The binder covered a surface built mostly from loops, rich in prolines and small or nonpolar side chains, on a spondin domain-containing protein from Alteromonadales. All structures and binding outcomes described here were computational predictions, and none came from an assay.

Target sequence: MNIINHKLARNPLKLLGAAILVTGVSACDIDLDGDHSPDKPQQKMFEVTLTNLTQSQPFSPPALVLHSQNEMLWHLGEPASVELEMLAEGGNAQPLADLAVINKSHVKDTPVGPAGSVSWTFELEYHSDNTLSLATMLVNTNDAFTGLTGVNIAAFEIGETHEKWVPAYDSGTEYNDESAIPGPAAVTASGFDASRNTDVNRVYMHSGVLTMHELSSSVLSPEHKFDNPVAKIIIKRMQ

Starting binder, a nanobody of 113 residues: QVQLQESGGGLVQPGGSLRLSCAASGTISGLRFAGWYRQAPGKERELVASIFGRDNLIYAESVEGRFTISRDNVKNTLYLQMNSLKPEDTAMYYCRDWASESWGQGTQVTVSS

The predicted pose of the binder on its target:
């Protein structure tokens, strides 16, 4: 039973025996000096941390995605995609994470409460042109979200750390009437309202909620107010 | 103020079923951002299932296929249907409303023969 275990190696085997996906003899050895580690693709390792800076705006389960450098998940001054609308109106980031331009996605499974933080750790191959975006909804709003889009991380050096303080954005897809939170679009059968009942229909910076002290029909109270920045995002290359 | 009241817990034999309810009053979201957590003795509170908006349903791996979360918007009530219960499901179960950041007081589920 010897193998060549280290194994699996010599193998090109058309099969000889069954075992595992192995090789080598010299670490597995498969060829005899399989250890040109410097010749293997190296991977960069990153850690990204999102911190909620608001008093009473929980963030929906946030998504971190890696995609091609020519793509952005939103553009200020332009209409939101359907997938961004689904996040901003109903807190569902999975449609954004499933877009064909996304190479890799990491969607959290719980919201991030005020003063809370969440982190991702992931690898990126050298010479990748992957670009980072992150998105999450401010839950006590009609259609506000925050995040980063289109951040090129391929050129970060080991230990390089960028700290970004990000504002709330408005997706421009629903009126900010505050009479139902979330608004009616979040509970439709499709998860969004394609007619976009809004006076703006473009992504812009959110000016904050008014609450019941300024808008009598609002279901929000003053603790739900926020000012920018609403979140801090730290991007660090670990390796 | 938001108040959440769970009910439906109890003692059940392995393989049995229970349906938990969480009735909410005062919530601004009507439980549209809500879930069930559980805490077994000596363990940390853990997510069991959540519903976020209409279609974002998340289940812990240990309960997927056996538990179903649902919401009745007219009654402002969150449910957890628990089938094929196992002794390891024994815990205090809590309702969470994320928009108000409120917890219920919990309902005990005990699965033993």
């Amino acid at each position: 039973m010897n193998i060549i275990n280290h194994k699996l190696a010599r193998n090109p085997l058309k099969l000889l025996g069954a075992a595992i996906l192995v090789t080598g003899v010299s670490a597995c050895d498969i060829d005899l000096d399989g250890d040109h580690s410097p010749d293997k693709p190296q991977q960069k390792m990153f850690e990204v941390t999102l911190t909620n800076l608001t008093q009473s705006q929980p963030f929906s389960p946030p998504a971190l995605v890696l995609h091609s450098q020519n793509e952005m998940l939103w553009h200020l001054g332009e209409p939101a995609s359907v997938e961004l609308e689904m996040l901003a109106e109903g807190g569902n980031a999975q449609p954004l994470a499933d877009l064909a331009v996304i190479n890799k996605s990491h969607v959290k499974d719980t919201p991030v409460g005020p003063a809370g933080s969440v982190s991702w750790t992931f690898e990126l191959e050298y010479h990748s042109d992957n670009t980072l975006s992150l998105a999450t909804m401010l839950v006590n709003t009609n259609d506000a979200f925050t995040g980063l889009t289109g951040v090129n991380i391929a050129a970060f050096e080991i230990g390089e750390t960028h700290e970004k303080w990000v504002p709330a954005y408005d997706s421009g897809t629903e009126y900010n009437d505050e009479s139902a939170i979330p608004g009616p679009a979040a509970v439709t059968a499709s998860g969004f309202d394609a007619s976009r009942n809004t006076d703006v229909n473009r992504v812009y910076m959110h000016s904050g909620v008014l609450t019941m002290h300024e808008l009598s029909s609002s279901v929000l109270s003053p603790e739900h107010k926020f000012d920018n920045p609403v979140a801090k995002i730290i991007i660090k290359r670990m390796q | 103020q938001v108040q959440l009241q769970e009910s439906g817990g109890g003692l059940v034999q392995p393989g049995g079923s229970l349906r938990l309810s969480c009735a909410a009053s005062g919530t601004i979201s009507g439980l549209r951002f809500a879930g069930w957590y559980r805490q077994a003795p000596g363990k940390e509170r853990e997510l069991v299932a959540s519903i976020f908006g209409r279609d974002n349903l998340i289940y812990a791996e240990s309960v997927e296929g056996r538990f179903t979360i649902s919401r009745d918007n007219v009654k402002n009530t969150l449910y957890l249907q628990m089938n094929s219960l196992k002794p390891e499901d024994t815990a205090m179960y809590y309702c969470r409303d994320w928009a108000s950041e409120s917890w219920g007081q919990g309902t005990q589920v005990t699965v033993s023969s």

Residues were numbered sequentially along each chain, without an antibody numbering scheme. At the outset, the binder's CDR1 loop placed Ile28 against target Val219, Arg32 against Pro182, and Phe33 among Gly90, Met137, Val139 and Pro182. In CDR2, Phe52 met target Pro61 and Pro111, Asn56 met Asn92, and Ile58 met Asp109. In CDR3, Trp98 lay on target Pro111, Glu101 lay against Pro58 and Pro114, and Ala99 made a backbone hydrogen bond to Asn140. Each step made replacements in the best design so far, called the reference, and was judged against it.

The first step changed Phe33 to Leu and Trp98 to Val, and the binder was predicted to bind far less readily. It could no longer be placed reliably on the target. Both replacements exchanged a broad aromatic ring for a smaller aliphatic group, probably covering less of the nonpolar surface around target Val139 and Pro111, though their separate effects were unknown.

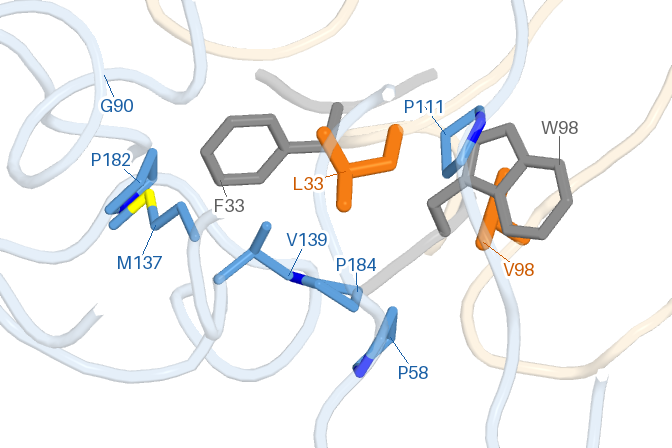
Phe33 to Leu and Trp98 to Val near target Pro111, Met137, Val139 and Pro182, with old side chains gray, new ones orange and target residues blue. Each close-up shows one of several predicted models, with close polar atoms joined by dashes; the text counts only contacts that most of the models share.

With Phe52 changed to Trp and Asn56 to Phe, the modelled grip was tighter than before. Trp52 kept target Pro61 and Pro111 and also reached Ser60, Met137 and Val139, while Phe56 added Gly91 to the contact with Asn92. The binder shifted, bringing its framework Leu47 onto target Thr110 and its Ile58 onto Pro61. Flat rings pack well against prolines and the exposed backbone at glycines, so either replacement could have helped. This variant became the reference.

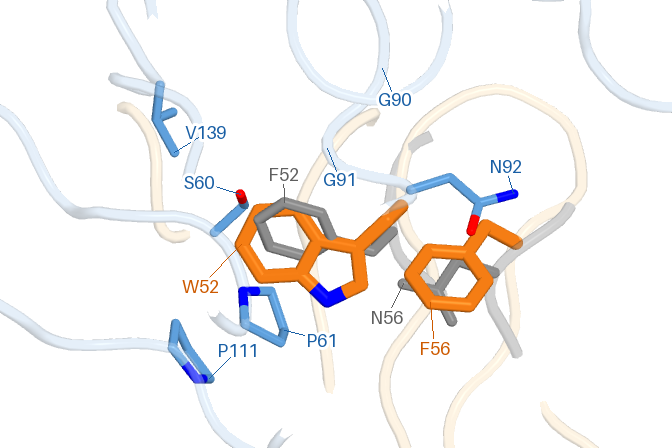
Phe52 to Trp and Asn56 to Phe beside target Ser60, Pro61, Gly91, Asn92, Pro111 and Val139.

For the binder carrying Arg54 to Leu and Phe56 to Val, both in CDR2, predicted association was disfavored relative to the reference. Leu54 extended the arginine's contact with target Val187 to Thr188 and Ala189. However, Val56 retained only Asn92, losing Gly91, and the binder moved so that Trp52 left target Met137. The lost packing apparently outweighed the gain.

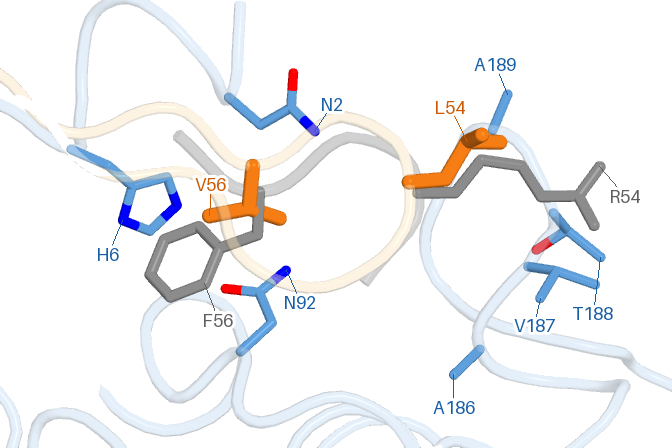
Arg54 to Leu and Phe56 to Val near target Asn92, Val187, Thr188 and Ala189.

When Phe56 went to Gln and Ala99 to Gly, the computed hold loosened greatly. Gln56 touched target Asn92 but not Gly91, and Gly99 merely grazed Val139 and Asn140, without the hydrogen bond. Glycine has the backbone groups for that bond, but its flexibility may have unsettled the loop. The binder also shifted, separating Trp52 from target Met137 and Ile58 from Pro61.

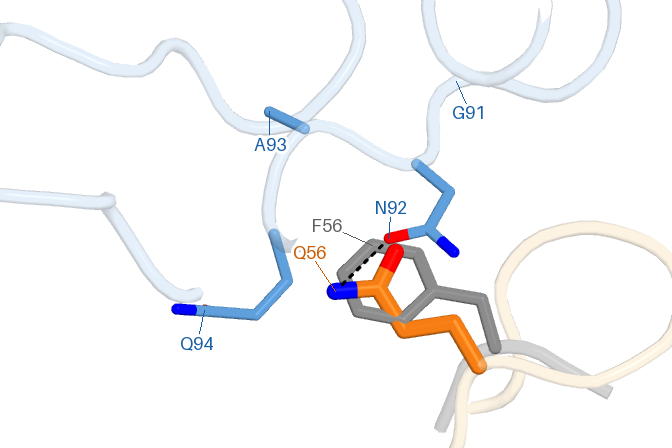
Phe56 to Gln beside target Gly91, Asn92 and Ala93.

Ile28 to Arg and Ala99 to Leu were evaluated together, and the prediction was strongly unfavorable. No dependable binding arrangement emerged. In the reference, Ile28 only brushed target Val219 and His224, whereas Ala99 lay close enough to bond to Asn140 through its backbone. A leucine might have crowded that close approach, although this pair alone could not establish it.

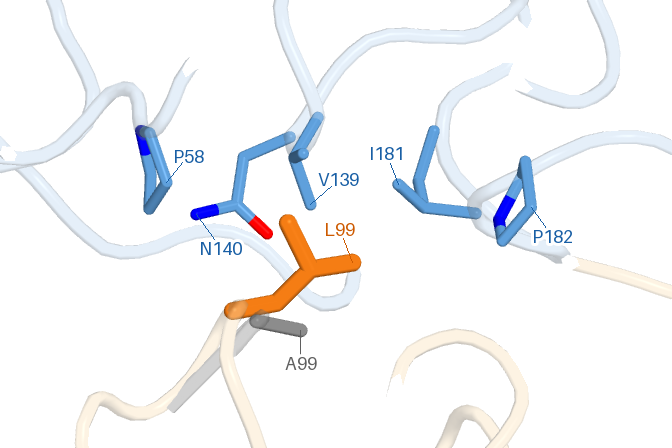
Ala99 to Leu, laid onto the reference pose, near target Val139, Asn140 and Pro182.

With Arg54 to Leu and Asp55 to Glu, the binder was expected to grip about the same, and the reference was kept. Leu54 lay on target Thr188 and Ala189 instead of Val187, and the longer Glu55 rested on Ala189, which the aspartate had only skimmed. Since Leu54 was tolerated here, Val56 became the likelier cause of the earlier decline in which both had appeared.

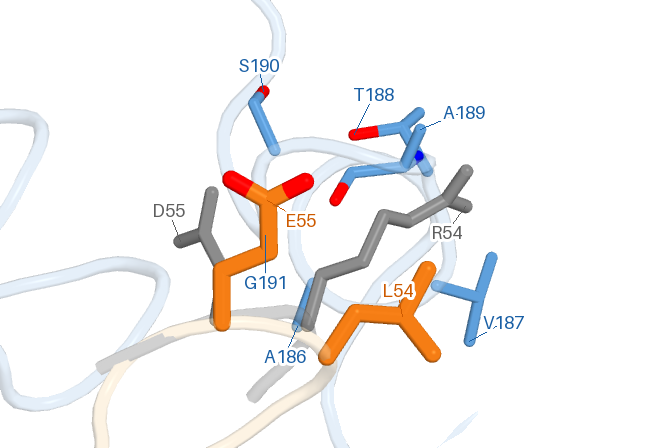
Arg54 to Leu and Asp55 to Glu beside target Val187, Thr188 and Ala189.

After Phe33 was changed to Leu and Tyr59 to Asn, the binder was predicted to bind much less readily, and its position became uncertain. Tyr59, in CDR2, had made no consistent target contact, although it could have supported the binder's own fold. Leu33 had now appeared in both this step and the first, suggesting that the patch around target Met137, Val139 and Pro182 needed more than leucine could offer.

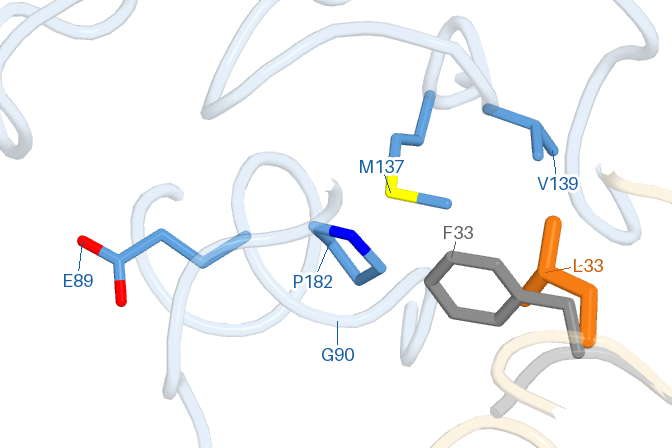
Phe33 to Leu, laid onto the reference pose, among target Gly90, Met137, Val139 and Pro182.

The variant with Arg32 to Met and Asp55 to Gly had a modelled grip about as tight as before, leaving the reference unchanged. Met32 kept target Pro182 and added Val187, while Gly55 remained at the fringe near Ala189. Neither lost charge seemed essential, as would be expected beside these uncharged target residues.

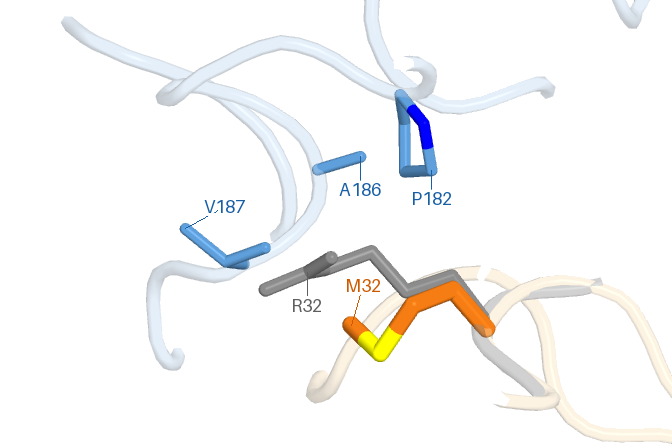
Arg32 to Met beside target Pro182, Ala186 and Val187.

For Phe56 to Gln combined with Ala99 to Tyr, computed association was heavily disfavored, with no trustworthy placement. The pair removed the ring from target Gly91 and Asn92 and introduced a bulky one beside Asn140. Smaller and larger residues at binder position 99 had now both fared badly, consistent with a snug fit for alanine, but always alongside another replacement.

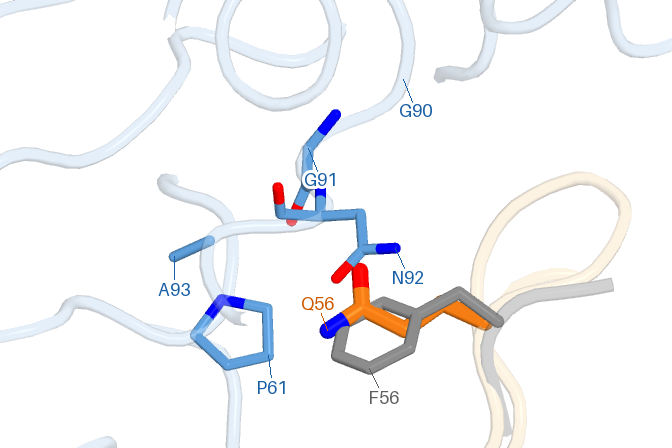
Phe56 to Gln near target Pro61, Gly91 and Asn92.

Once Ser29 in CDR1 was changed to Ile and Asp55 to Tyr, the predicted hold loosened sharply and the binder had no well-defined position. Ser29 had made only glancing contact with target Ile181 and Pro182, as had Asp55 with Thr188 and Ala189. Added bulk might have caused crowding or altered the loops, but such faint contacts did not explain the result.

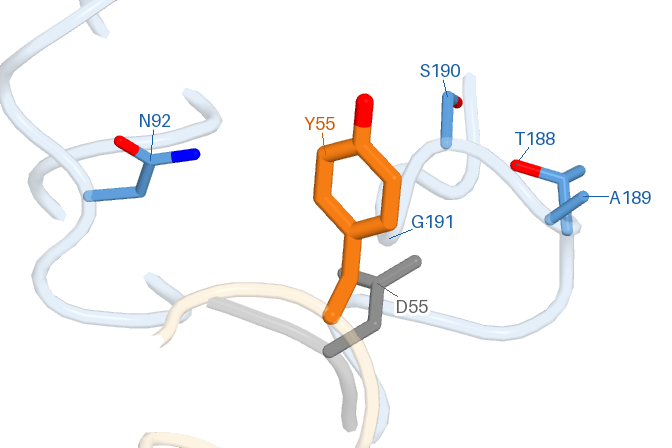
Asp55 to Tyr, laid onto the reference pose, near target Thr188, Ala189 and Ser190.

Ser29 to Asp and Phe56 to Thr were assessed next, and the computed effect was very unfavorable. Again the complex could not be modelled convincingly. Aspartate would have brought a charge near the nonpolar target Ile181 and Pro182, while threonine offered little surface to Gly91 and Asn92. Either could have been responsible.

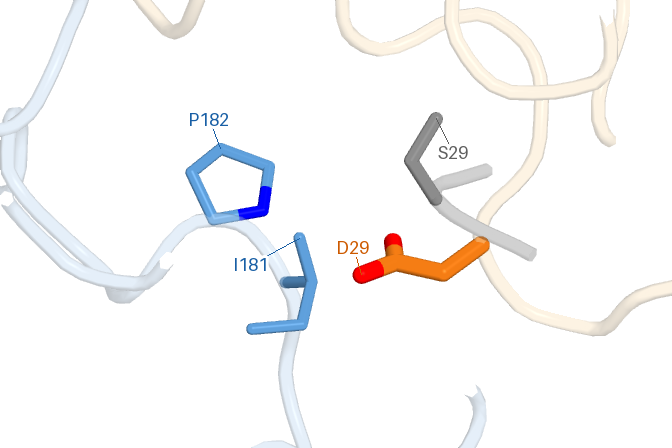
Ser29 to Asp, laid onto the reference pose, beside target Ile181 and Pro182.

With Arg32 to Leu and Trp98 to Phe, the binder was predicted to grip better. Leu32 held target Pro182 and gained Ala189, and Phe98 preserved the aromatic contact with Pro111. The binder settled differently, allowing a hydrogen bond between the backbones of its Arg54 and target Ser190. Leucine suited the nonpolar surroundings and the smaller ring may have eased the shift, but neither was tested alone. This design became the reference.

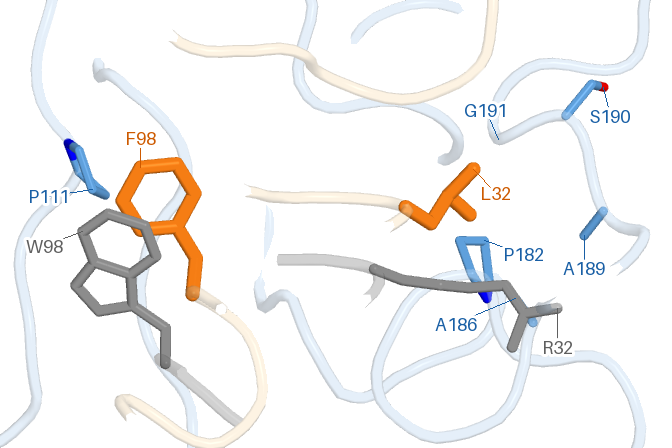
Arg32 to Leu and Trp98 to Phe near target Pro111, Pro182 and Ala189.

Given Ile28 to Arg and Leu57 to Thr, the binder was expected to bind more readily still. Ile28 had by then lost consistent contact, whereas the longer Arg28 reached target Val219. In CDR2, Thr57 gave up the leucine's contact with target Ile3. As the binder moved, Leu32 traded target Ala189 for Val187, Phe33 gained Ala186, and the backbone bond of Arg54 switched from Ser190 to Ala186. The benefit may have come from this overall reseating. The variant became the reference, and its tolerance of Arg28 pointed to Leu99 as the earlier liability.

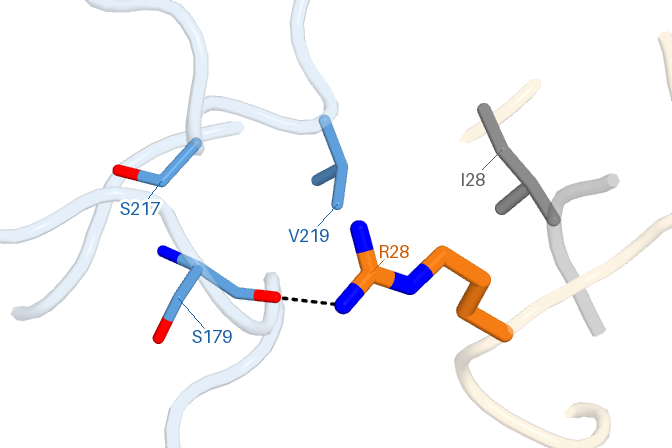
Ile28 to Arg near target Ser179, Ser217 and Val219, with the old binder laid onto the new pose.

The variant with Phe33 to Gly and Asp55 to Tyr had a far looser predicted grip and no credible binding geometry. Glycine removed the entire side chain that had lain among target Gly90, Met137, Val139, Pro182 and Ala186. That was a plausible cause, but Tyr55, replacing an aspartate that scarcely reached target Ala189, had also featured in an earlier steep decline.

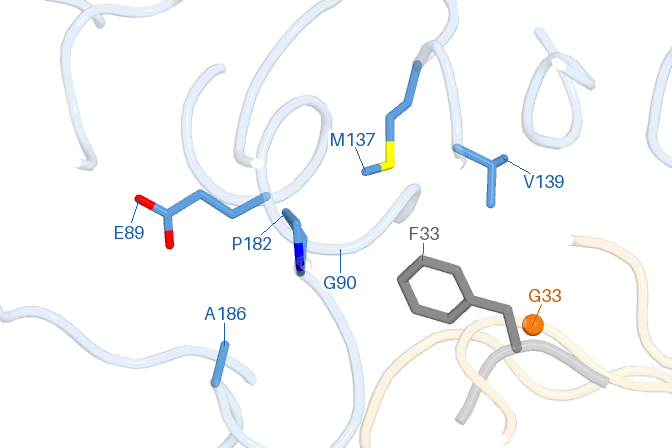
Phe33 to Gly among target Gly90, Met137, Val139, Pro182 and Ala186.

For the binder carrying Arg28 to Thr and Leu32 to Arg, modelled association was on par with the reference, which was retained. Thr28 still met target Val219, and Arg32 met Pro182 and Val187 just as leucine had, although Phe33 lost Ala186. The earlier gains therefore seemed not to depend specifically on Arg28 or Leu32.

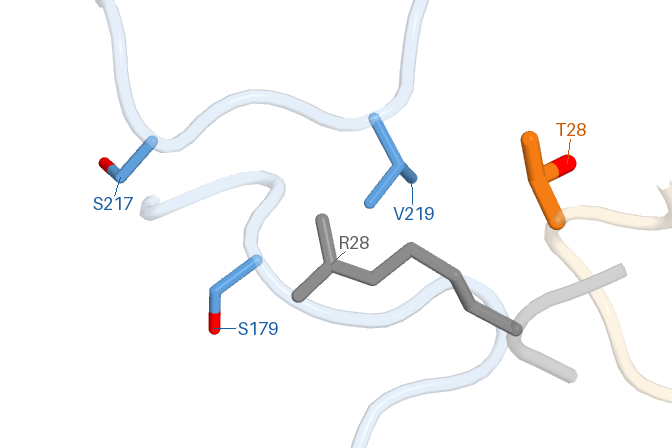
Arg28 to Thr near target Ser179, Ser217 and Val219.

The best design overall carried Ile28 to Arg, Arg32 to Leu, Phe52 to Trp, Asn56 to Phe, Leu57 to Thr and Trp98 to Phe. It was predicted to bind far better than the starting nanobody, through a confidently modelled interface.

Final binder: QVQLQESGGGLVQPGGSLRLSCAASGTRSGLLFAGWYRQAPGKERELVASIWGRDFTIYAESVEGRFTISRDNVKNTLYLQMNSLKPEDTAMYYCRDFASESWGQGTQVTVSS

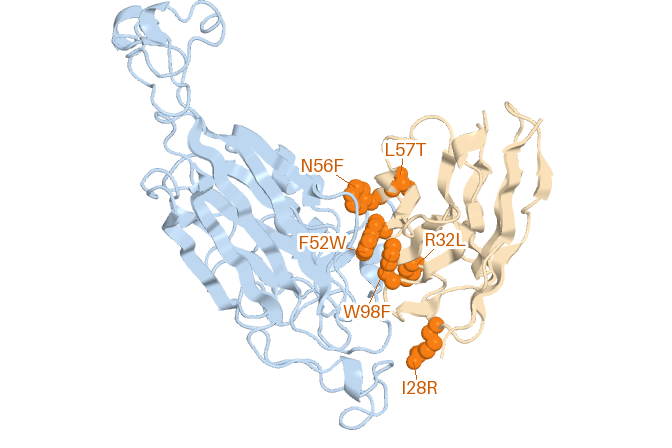
The whole final complex, with the target pale blue, the binder pale orange and side chains that differ from the start as orange spheres.

The predictions favored a binder that laid aromatic rings on this target's prolines, glycines and nonpolar side chains. Phe33 covered the patch around target Met137, Val139 and Pro182, Trp52 bridged from that patch to Pro61 and Pro111, Phe56 lay along Gly91 and Asn92, and Phe98 rested on Pro111. Alanine was preferred at binder position 99, where the backbone bonded to target Asn140. Binder Leu47, Ile58 and Glu101 supplied further packing, but were never varied.

The edges allowed more choice. Binder position 28 accepted arginine or threonine, position 32 a long or nonpolar side chain such as arginine, methionine or leucine, position 54 arginine or leucine, and position 55 aspartate, glutamate or glycine. The predictions argued against giving up the ring at 33 or 56 and against replacing Ala99. More tentatively, they disfavored valine at 98, tyrosine at 55, asparagine at 59, and isoleucine or aspartate at 29. Because every replacement was made in a pair, these preferences remained inferences, strongest where different pairings agreed.